Interviewer: The target is a DUF1033 family protein from Streptococcus.

Target sequence: MYQVVELYGAFEPWWFLDDWKDDIIKVQHYDTFDEAMSAFKKQWTHLRVSHPFYKSRASLLAAFWDTKHQTWCDDCEESLQEYHSLALLKNWEELPEDEHQQQFERRNDPVRPLSACQLKKIG

Starting nanobody, numbered sequentially along the chain: QVQLVESGGGSAQPGGSLRLSCAVSGSLDNIVLLGWFRQAPGKQRELVARITTVTGSKNYADSVKGRFTISRDNGWNTVYLQSNSLKPEDSAVYYCNVLKLSSDGSYVTHYWGQGTQVTVSS

Predicted starting complex, target first:
Amino acid sequence: MYQVVELYGAFEPWWFLDDWKDDIIKVQHYDTFDEAMSAFKKQWTHLRVSHPFYKSRASLLAAFWDTKHQTWCDDCEESLQEYHSLALLKNWEELPEDEHQQQFERRNDPVRPLSACQLKKIG
Amino acid sequence: QVQLVESGGGSAQPGGSLRLSCAVSGSLDNIVLLGWFRQAPGKQRELVARITTVTGSKNYADSVKGRFTISRDNGWNTVYLQSNSLKPEDSAVYYCNVLKLSSDGSYVTHYWGQGTQVTVSS
């Protein structure tokens, strides 16, 4: 079973932090990869055209953002970028490599360092 | 399209409690996140607590964990912030915030309330 998941929060979808499901804003379930892939492609395209920046991976994990949408984190003493993210998962886990789609390994984002909050959570 | 009205602010002693309420009206379709932000004088507006409508998962700023609780009614038309063990550092204007996903799912829009003042004496 496959899940097409949308997230909204301060972390890109590929970190899978312990609390990553707290950012889920939409979930759709599909029996087959082809059905999930069709839904993923449609939503990927919508998010791509509505956001100036994105990073997308062959593993079908993608983040879309606008730099004007940030939130202050007093604990971190910094502004955190908010991401609208999309993930295609198999049984709630990352896709195995044989289901990766190279045409989705794309980005237009500038290189930027991780935030202090992200380093703390990842680290 | 969405209207937010906060209430329940006021003055408290250190260690006291206040319960903030946010009445959400208008078009409630596609609301995906509801939460509370606060802004103290000379500081930026910061996230305090947020709840997702899909799973009911809750997220809190580290500074309020264990002291504040976000909750909502069954219809998602009222959001609460139970603020316990209040400190002078919690003094701020508290804003209700709703994120609504566009009908085609391509972006989210933020809606803000007018704010309610919370003052904790030092």
């Amino acid at each position: 079973m496959y899940q097409v998941v949308e997230l909204y929060g301060a972390f890109e979808p590929w970190w899978f932090l312990d609390d990553w499901k707290d950012d889920i804003i939409k979930v759709q379930h599909y029996d087959t990869f082809d059905e999930a892939m069709s839904a993923f492609k449609k939503q990927w395209t919508h998010l791509r055209v509505s956001h100036p920046f994105y990073k997308s991976r062959a593993s079908l994990l993608a983040a879309f953002w606008d730099t004007k949408h940030q939130t202050w984190c007093d604990d971190c003493e910094e502004s955190l970028q908010e991401y609208h993210s999309l993930a295609l998962l198999k049984n709630w886990e990352e896709l195995p490599e044989d289901e990766h789609q190279q045409q989705f390994e794309r980005r237009n984002d500038p290189v930027r360092p991780l935030s202090a909050c992200q380093l703390k959570k990842i680290g | 399209q969405v209207q937010l009205v906060e209430s329940g602010g006021g003055s408290a002693q250190p260690g006291g409690s206040l319960r903030l309420s946010c009445a959400v009206s208008g078009s409630l379709d596609n609301i995906v996140l509801l939460g509370w932000f606060r802004q103290a004088p000379g500081k930026q507006r910061e996230l305090v607590a947020r709840i997702t409508t899909v799973t009911g998962s809750k997220n809190y700023a580290d500074s309020v964990k264990g002291r504040f609780t976000i909750s909502r009614d069954n219809g998602w038309n009222t959001v609460y912030l139970q603020s316990n063990s209040l400190k002078p550092e919690d003094s701020a204007v508290y804003y209700c915030n709703v994120l609504k996903l566009s009908s085609d799912g391509s972006y989210v829009t933020h809606y803000w309330g007018q704010g309610t003042q919370v003052t904790v004496s030092s």

Designer: All structures and effects on binding here are computed, and none has been tested by experiment.

Interviewer: What does T55I do in the binder's CDR2?

Designer: It is predicted to weaken binding greatly. Thr55 only grazes the target's Lys21, and with isoleucine the nanobody has no reliable placement. The change replaces a hydroxyl with more hydrocarbon, but so faint a contact doesn't explain so large a loss. The starting sequence remains the working design.

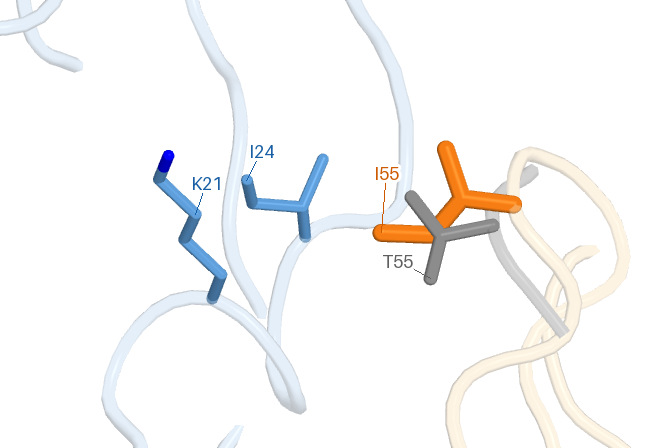
T55I is shown with target Lys21 and Ile24, the old side chain in gray, the new one in orange and the target's residues in blue. Dashes in these pictures mark polar contacts in a single prediction; the discussion ignores those that don't recur across predictions.

Interviewer: And V32Y, in CDR1?

Designer: That is predicted to impair binding severely. Val32 rests against the target's Ile25, a hydrophobic strand residue, whereas the tyrosine variant gives no trustworthy complex. A large aromatic ring may not fit where valine sits.

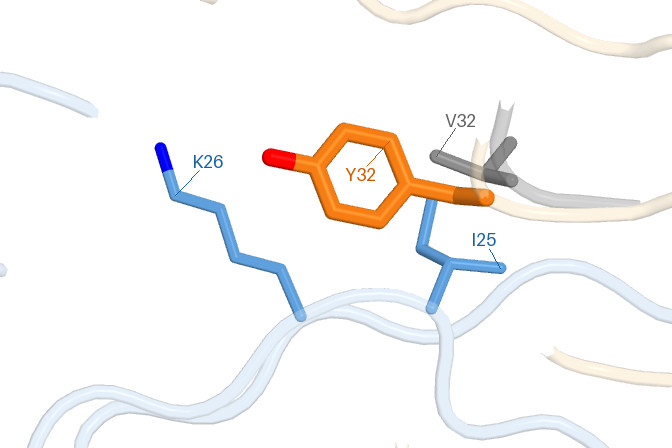
V32Y is shown with target Ile25 and Lys26.

Interviewer: What about D104R in CDR3?

Designer: It is predicted to weaken binding sharply. Asp104 hydrogen-bonds through its backbone to the target's helical His46, and with arginine the binding position becomes uncertain. Arginine has the same backbone atoms, so its length or reversed charge is the likelier problem.

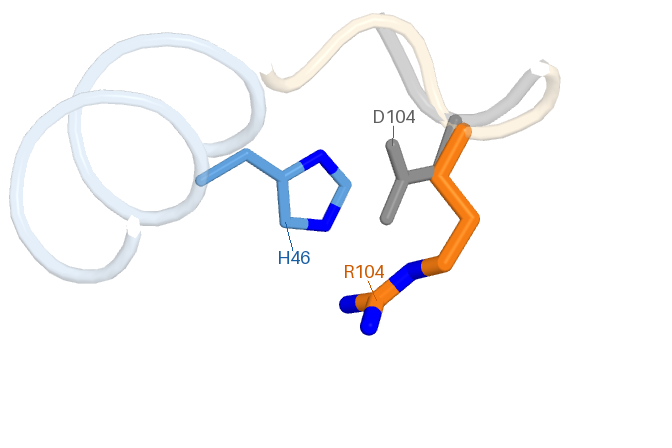
D104R is shown with target His46.

Interviewer: How does T55G fare?

Designer: Glycine is predicted to impair binding greatly. Where threonine brushes the target's Lys21, there is now no dependable arrangement to inspect. Removing the side chain could make CDR2 too flexible, though the contacts can't establish that.

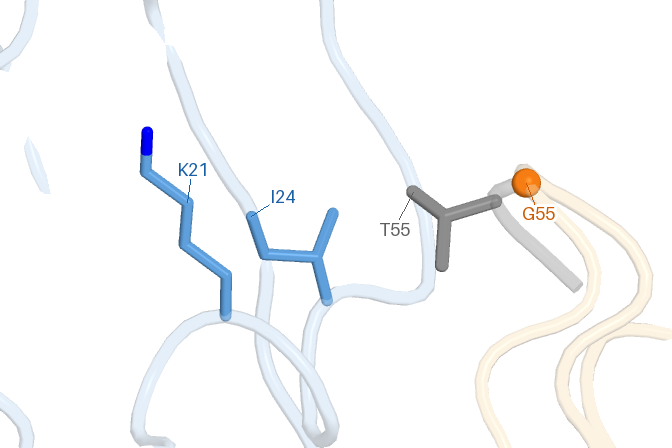
T55G is shown with target Lys21 and Ile24.

Interviewer: What happens with V32T?

Designer: This change is predicted to strengthen binding, and it enters the working design. Threonine has nearly valine's branched shape and still lies against the target's Ile25. Elsewhere, the binder's Val54 and Thr55 gain contact with target Ile24, and its Leu101 with Ile25, while its Arg50 loses a salt bridge to target Glu82. The benefit may come from this resettling of the surrounding loops.

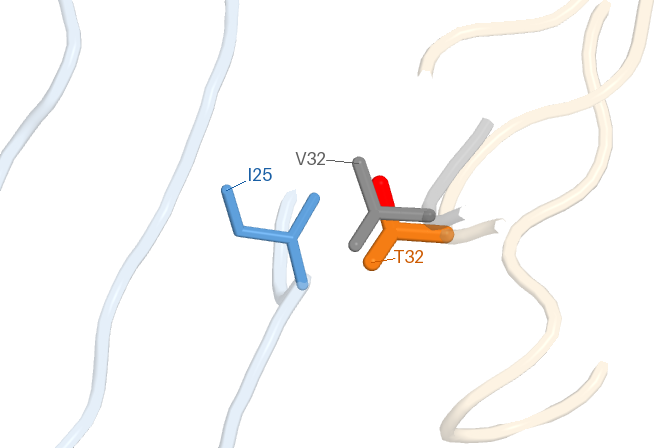
V32T is shown with target Ile25.

Interviewer: With Thr32 in place, what does T55I do?

Designer: It is again predicted to weaken binding greatly. Thr55 now sits against the target's Ile24, yet isoleucine leaves the nanobody without a convincing position. A hydrophobic neighbor is apparently not enough to make the change work in this design, so threonine stays.

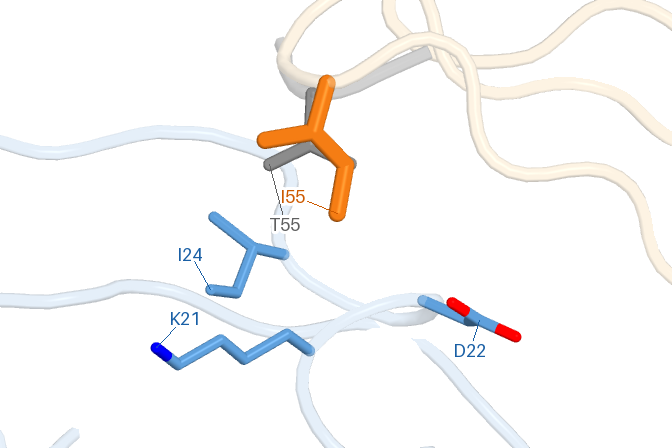
T55I is shown with target Lys21, Asp22 and Ile24.

Interviewer: And T52N, also in CDR2?

Designer: Asparagine is predicted to improve binding. Thr52 hydrogen-bonds to the backbone of the target's Ile24. Asn52 keeps that bond and also reaches the backbone of target Asp22, so its longer amide side chain probably anchors CDR2 more firmly. The gain comes even though the binder's Leu33 loses contact with target Tyr8 and Ile25, and its Val54 with Ile24. The working design now carries V32T and T52N.

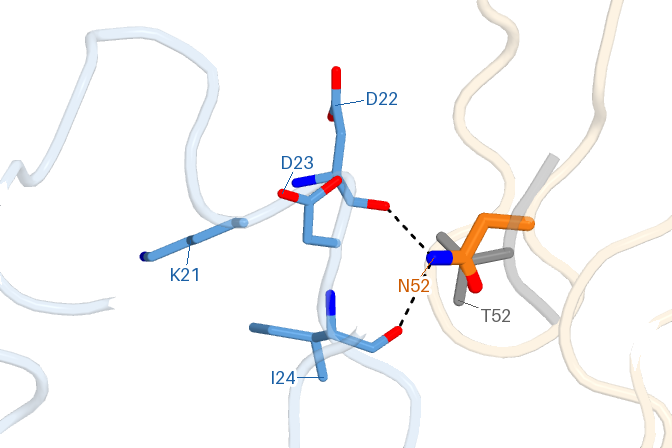
T52N is shown with target Lys21, Asp22, Asp23 and Ile24.

Interviewer: What does T32N do in CDR1?

Designer: It is predicted to weaken binding, so Thr32 stays. Asparagine keeps threonine's contact with the target's Ile25 and adds a hydrogen bond to that residue's backbone, while the binder's Arg50 gains a salt bridge to target Asp23. These additions don't explain the loss, and they show that a richer set of contacts need not mean a better design.

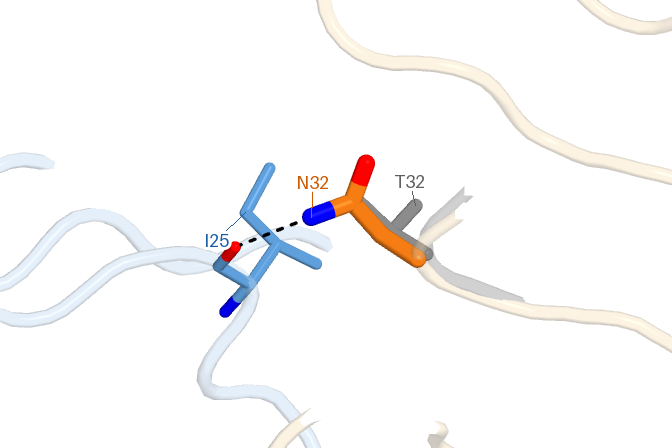
T32N is shown with target Ile25.

Interviewer: How about N59E in CDR2?

Designer: That change is predicted to impair binding. Asn59 lightly touches the target's Asp22, while glutamate finds no lasting partner. With target Asp23 next in the chain, this is an acidic patch that plausibly repels another negative charge.

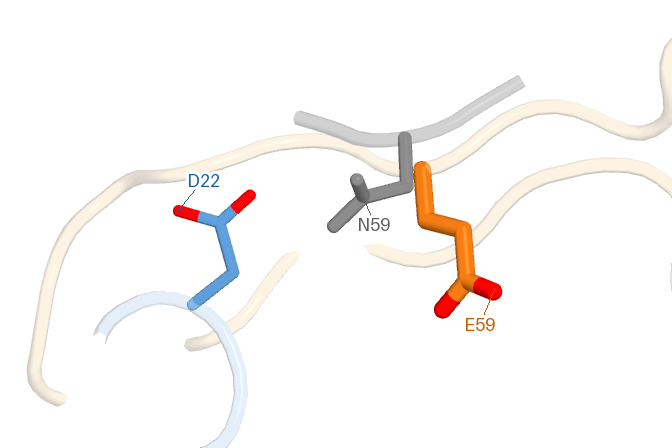
N59E is shown with target Asp22.

Interviewer: What comes of T55R?

Designer: Arginine is predicted to weaken binding. In the working design, Thr55 only skims the target's Lys21, Asp22 and Ile24. Arg55 presses against them and hydrogen-bonds to the Lys21 backbone. The binder's Leu33 regains target Tyr8, its Arg50 regains the salt bridge to target Glu82, and its Ser57 switches a hydrogen bond from Asp22's side chain to that residue's backbone. The contacts give no clear reason for the loss, though confining a long, charged side chain beside a lysine may be costly.

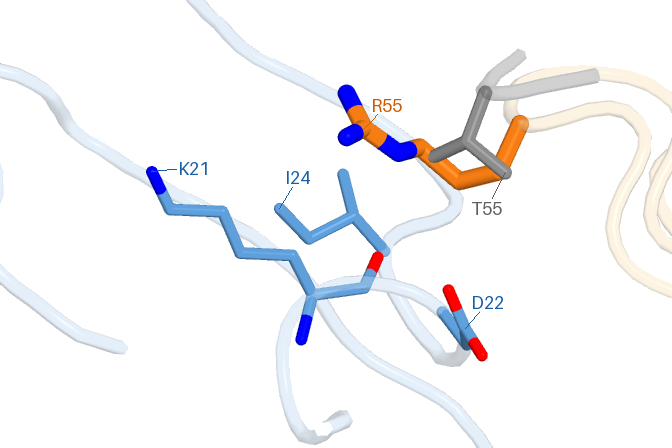
T55R is shown with target Lys21, Asp22 and Ile24.

Interviewer: And T32S?

Designer: Binding is predicted to stay about the same. Serine lies against the target's Ile25 as threonine does, which suggests that the extra methyl group is dispensable when a small, hydroxyl-bearing residue holds this position. The working design keeps Thr32.

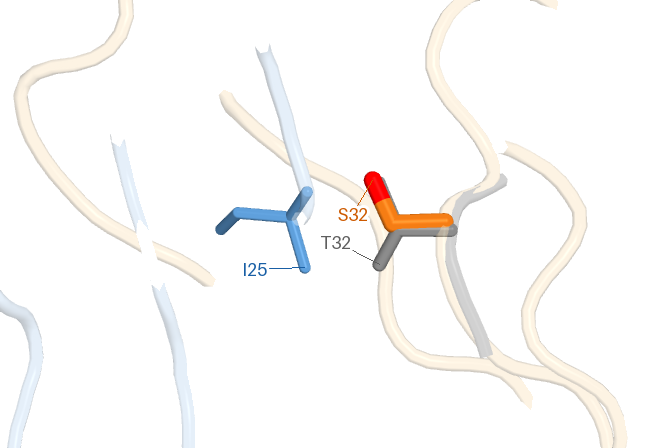
T32S is shown with target Ile25.

Interviewer: What does L99F do in CDR3?

Designer: It is predicted to impair binding. Both leucine and phenylalanine sit against Tyr8 on a target strand, so the contacts don't distinguish them. The rigid ring may simply fit less comfortably, and it picks up no new partner.

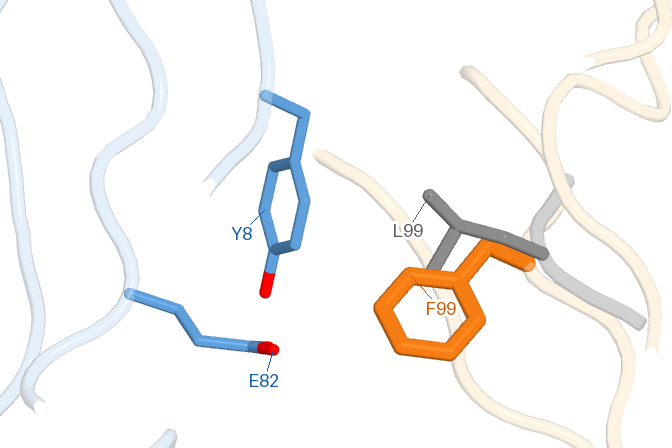
L99F is shown with target Tyr8 and Glu82.

Interviewer: How does Y107T fare, farther along that loop?

Designer: This variant is predicted to weaken binding. Tyr107 grazes the target's His51 and His84, and threonine makes similarly faint contact with target Ser50 and His84. The binder's framework Lys43 also loses its salt bridge to target Asp74. The tyrosine may therefore help set the shape of CDR3 or the angle of the nanobody, despite touching the target so little.

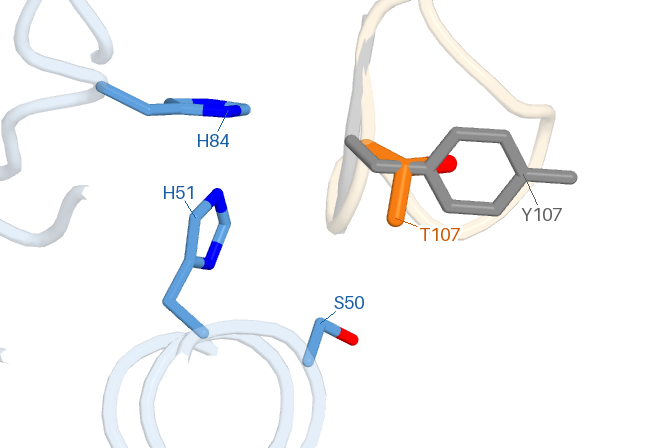
Y107T is shown with target Ser50, His51 and His84.

Interviewer: And next door, V108Y?

Designer: Tyrosine is predicted to impair binding severely. Val108 rests on the target's Tyr8, whereas Tyr108 hydrogen-bonds to target Glu6 and lies against Ile25 and His84, and the whole nanobody shifts. The binder's Leu33 gains contact with target Tyr8 and Ile25, and its Gln44 bonds to target Ser79. Meanwhile its Glu46, Asp62 and Leu101 lose contacts with target Asp74, Asp75 and Ile25, respectively. Making room for the ring seems to force a poorer overall fit.

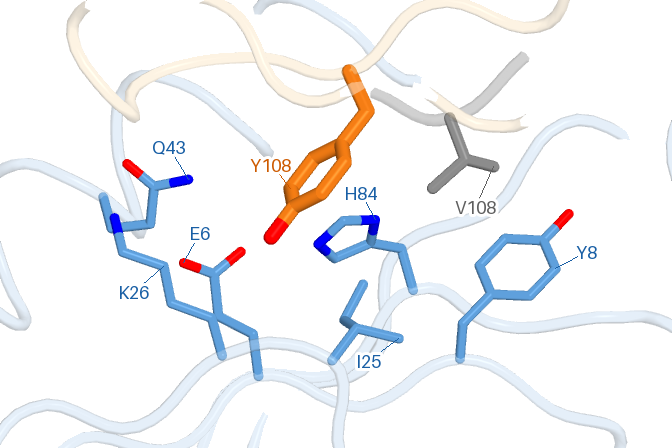
V108Y is shown with target Glu6, Tyr8, Ile25, Lys26, Gln43 and His84.

Interviewer: Back in CDR2, what about N52E?

Designer: It is predicted to weaken binding greatly. Asn52 bonds to the target backbone at Asp22 and Ile24, and the glutamate variant cannot be placed with any certainty. A charged glutamate side chain can't donate hydrogen bonds to backbone carbonyls, and it would approach an acidic stretch. Either could account for the loss.

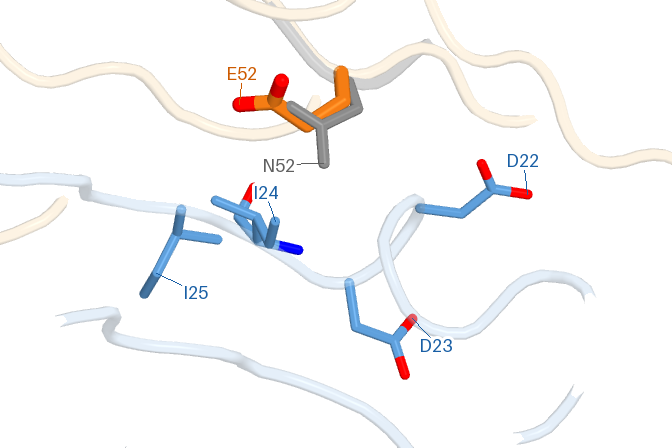
N52E, laid onto the earlier design's pose, is shown with target Asp22, Asp23, Ile24 and Ile25.

Interviewer: What happens with D104F?

Designer: Phenylalanine is predicted to impair binding. In the working design, Asp104's backbone bonds to the target's Gln43. Phe104 preserves that bond and adds packing against target His46, but the binder's Ser106 loses its hydrogen bond to target Ser50, and its Glu46 loses contact with target Asp74. Since arginine also does poorly here, aspartate may help hold the loop in a shape that suits the target helix.

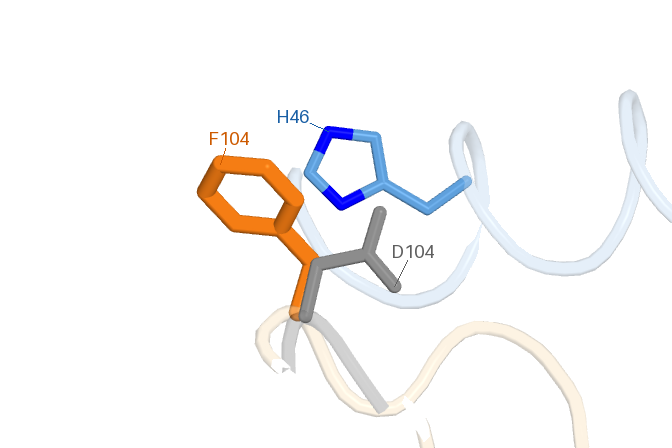
D104F is shown with target His46.

Interviewer: How about V54A in CDR2?

Designer: That is predicted to weaken binding sharply. Alanine still touches the target's Ile25, as valine does, so no lost partner explains the size of the effect. Valine's branches probably cover more of that hydrophobic surface than a lone methyl group can.

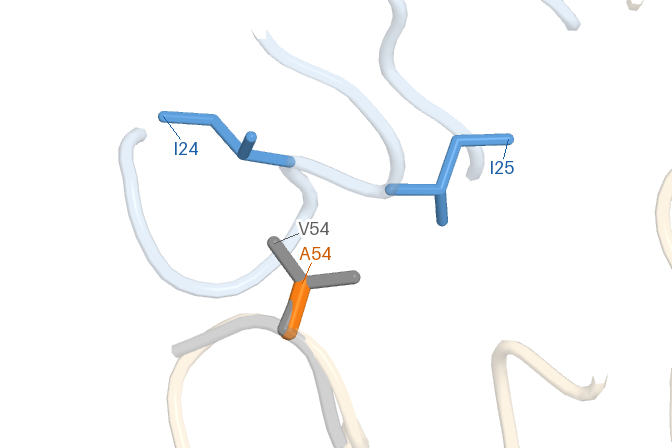
V54A is shown with target Ile24 and Ile25.

Interviewer: With Thr32 and Asn52 in place, what does T55I do?

Designer: Here it is predicted to strengthen binding, and it joins the working design. Isoleucine turns threonine's glancing contacts with the target's Lys21, Asp22 and Ile24 into close packing. The binder's Arg50 gains a hydrogen bond to the Asp22 backbone and a salt bridge to target Asp23. Its Asn59 now lies against Asp22, while its Ser57 gives up packing there and its Asp62 loses a backbone bond to target Asp75.

Only T52N separates this variant from the previous one carrying T55I. Asn52 plausibly holds CDR2 where the larger hydrophobic side chain can fit.

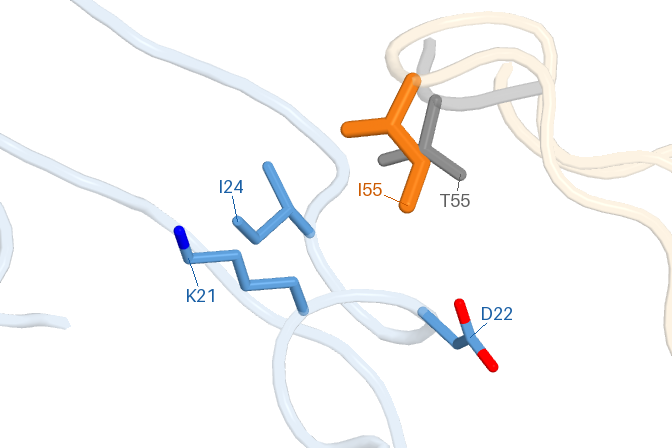
T55I is shown with target Lys21, Asp22 and Ile24.

Interviewer: Which design is best overall?

Designer: The one carrying V32T, T52N and T55I. Together these changes are predicted to improve binding greatly over the start, and the interface is modeled with confidence.

Final sequence: QVQLVESGGGSAQPGGSLRLSCAVSGSLDNITLLGWFRQAPGKQRELVARINTVIGSKNYADSVKGRFTISRDNGWNTVYLQSNSLKPEDSAVYYCNVLKLSSDGSYVTHYWGQGTQVTVSS

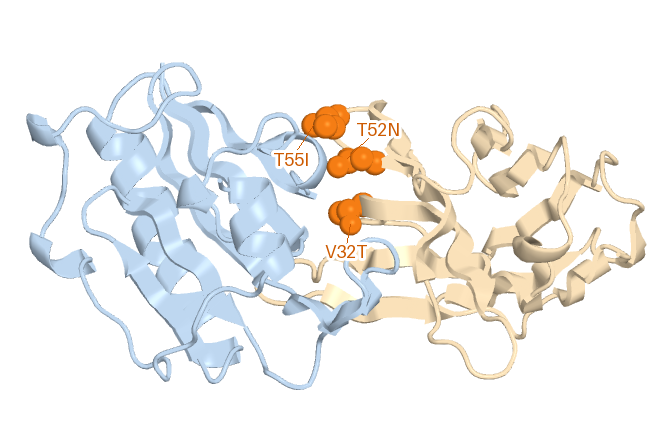
The whole final complex is shown with the target in pale blue, the binder in pale orange and the side chains that differ from the start as orange spheres.

Interviewer: What does this target want from a binder?

Designer: The predictions favor a CDR2 fitted closely to the target's stretch from Lys21 to Ile25. On the binder, that means a neutral amide at 52 to bond with the target backbone, valine at 54 to cover Ile25, and isoleucine at 55, provided Asn52 is present. The binder's positive Arg50 and polar Ser57 and Asn59 complement the target's Asp22 and Asp23.

In CDR1 they favor a small, hydroxyl-bearing residue at 32, threonine or serine, which joins the binder's Leu33 and Leu101 around target Ile25. In CDR3 they favor aliphatic Leu99 and Val108 against target Tyr8, with the binder's Asp104, Gly105 and Ser106 along the target helix and its Tyr107 retained. The framework adds contacts with target Trp72, Asp74 and Asp75.

They disfavor glutamate at binder positions 52 and 59, the aromatic replacements at 32, 99, 104 and 108, arginine at 55 and 104, and asparagine at 32. Trimming the side chains at 54, 55 or 107 also fares poorly. New contacts alone are an unreliable guide to predicted binding, and a change disfavored in one design can be favored once a neighbor changes.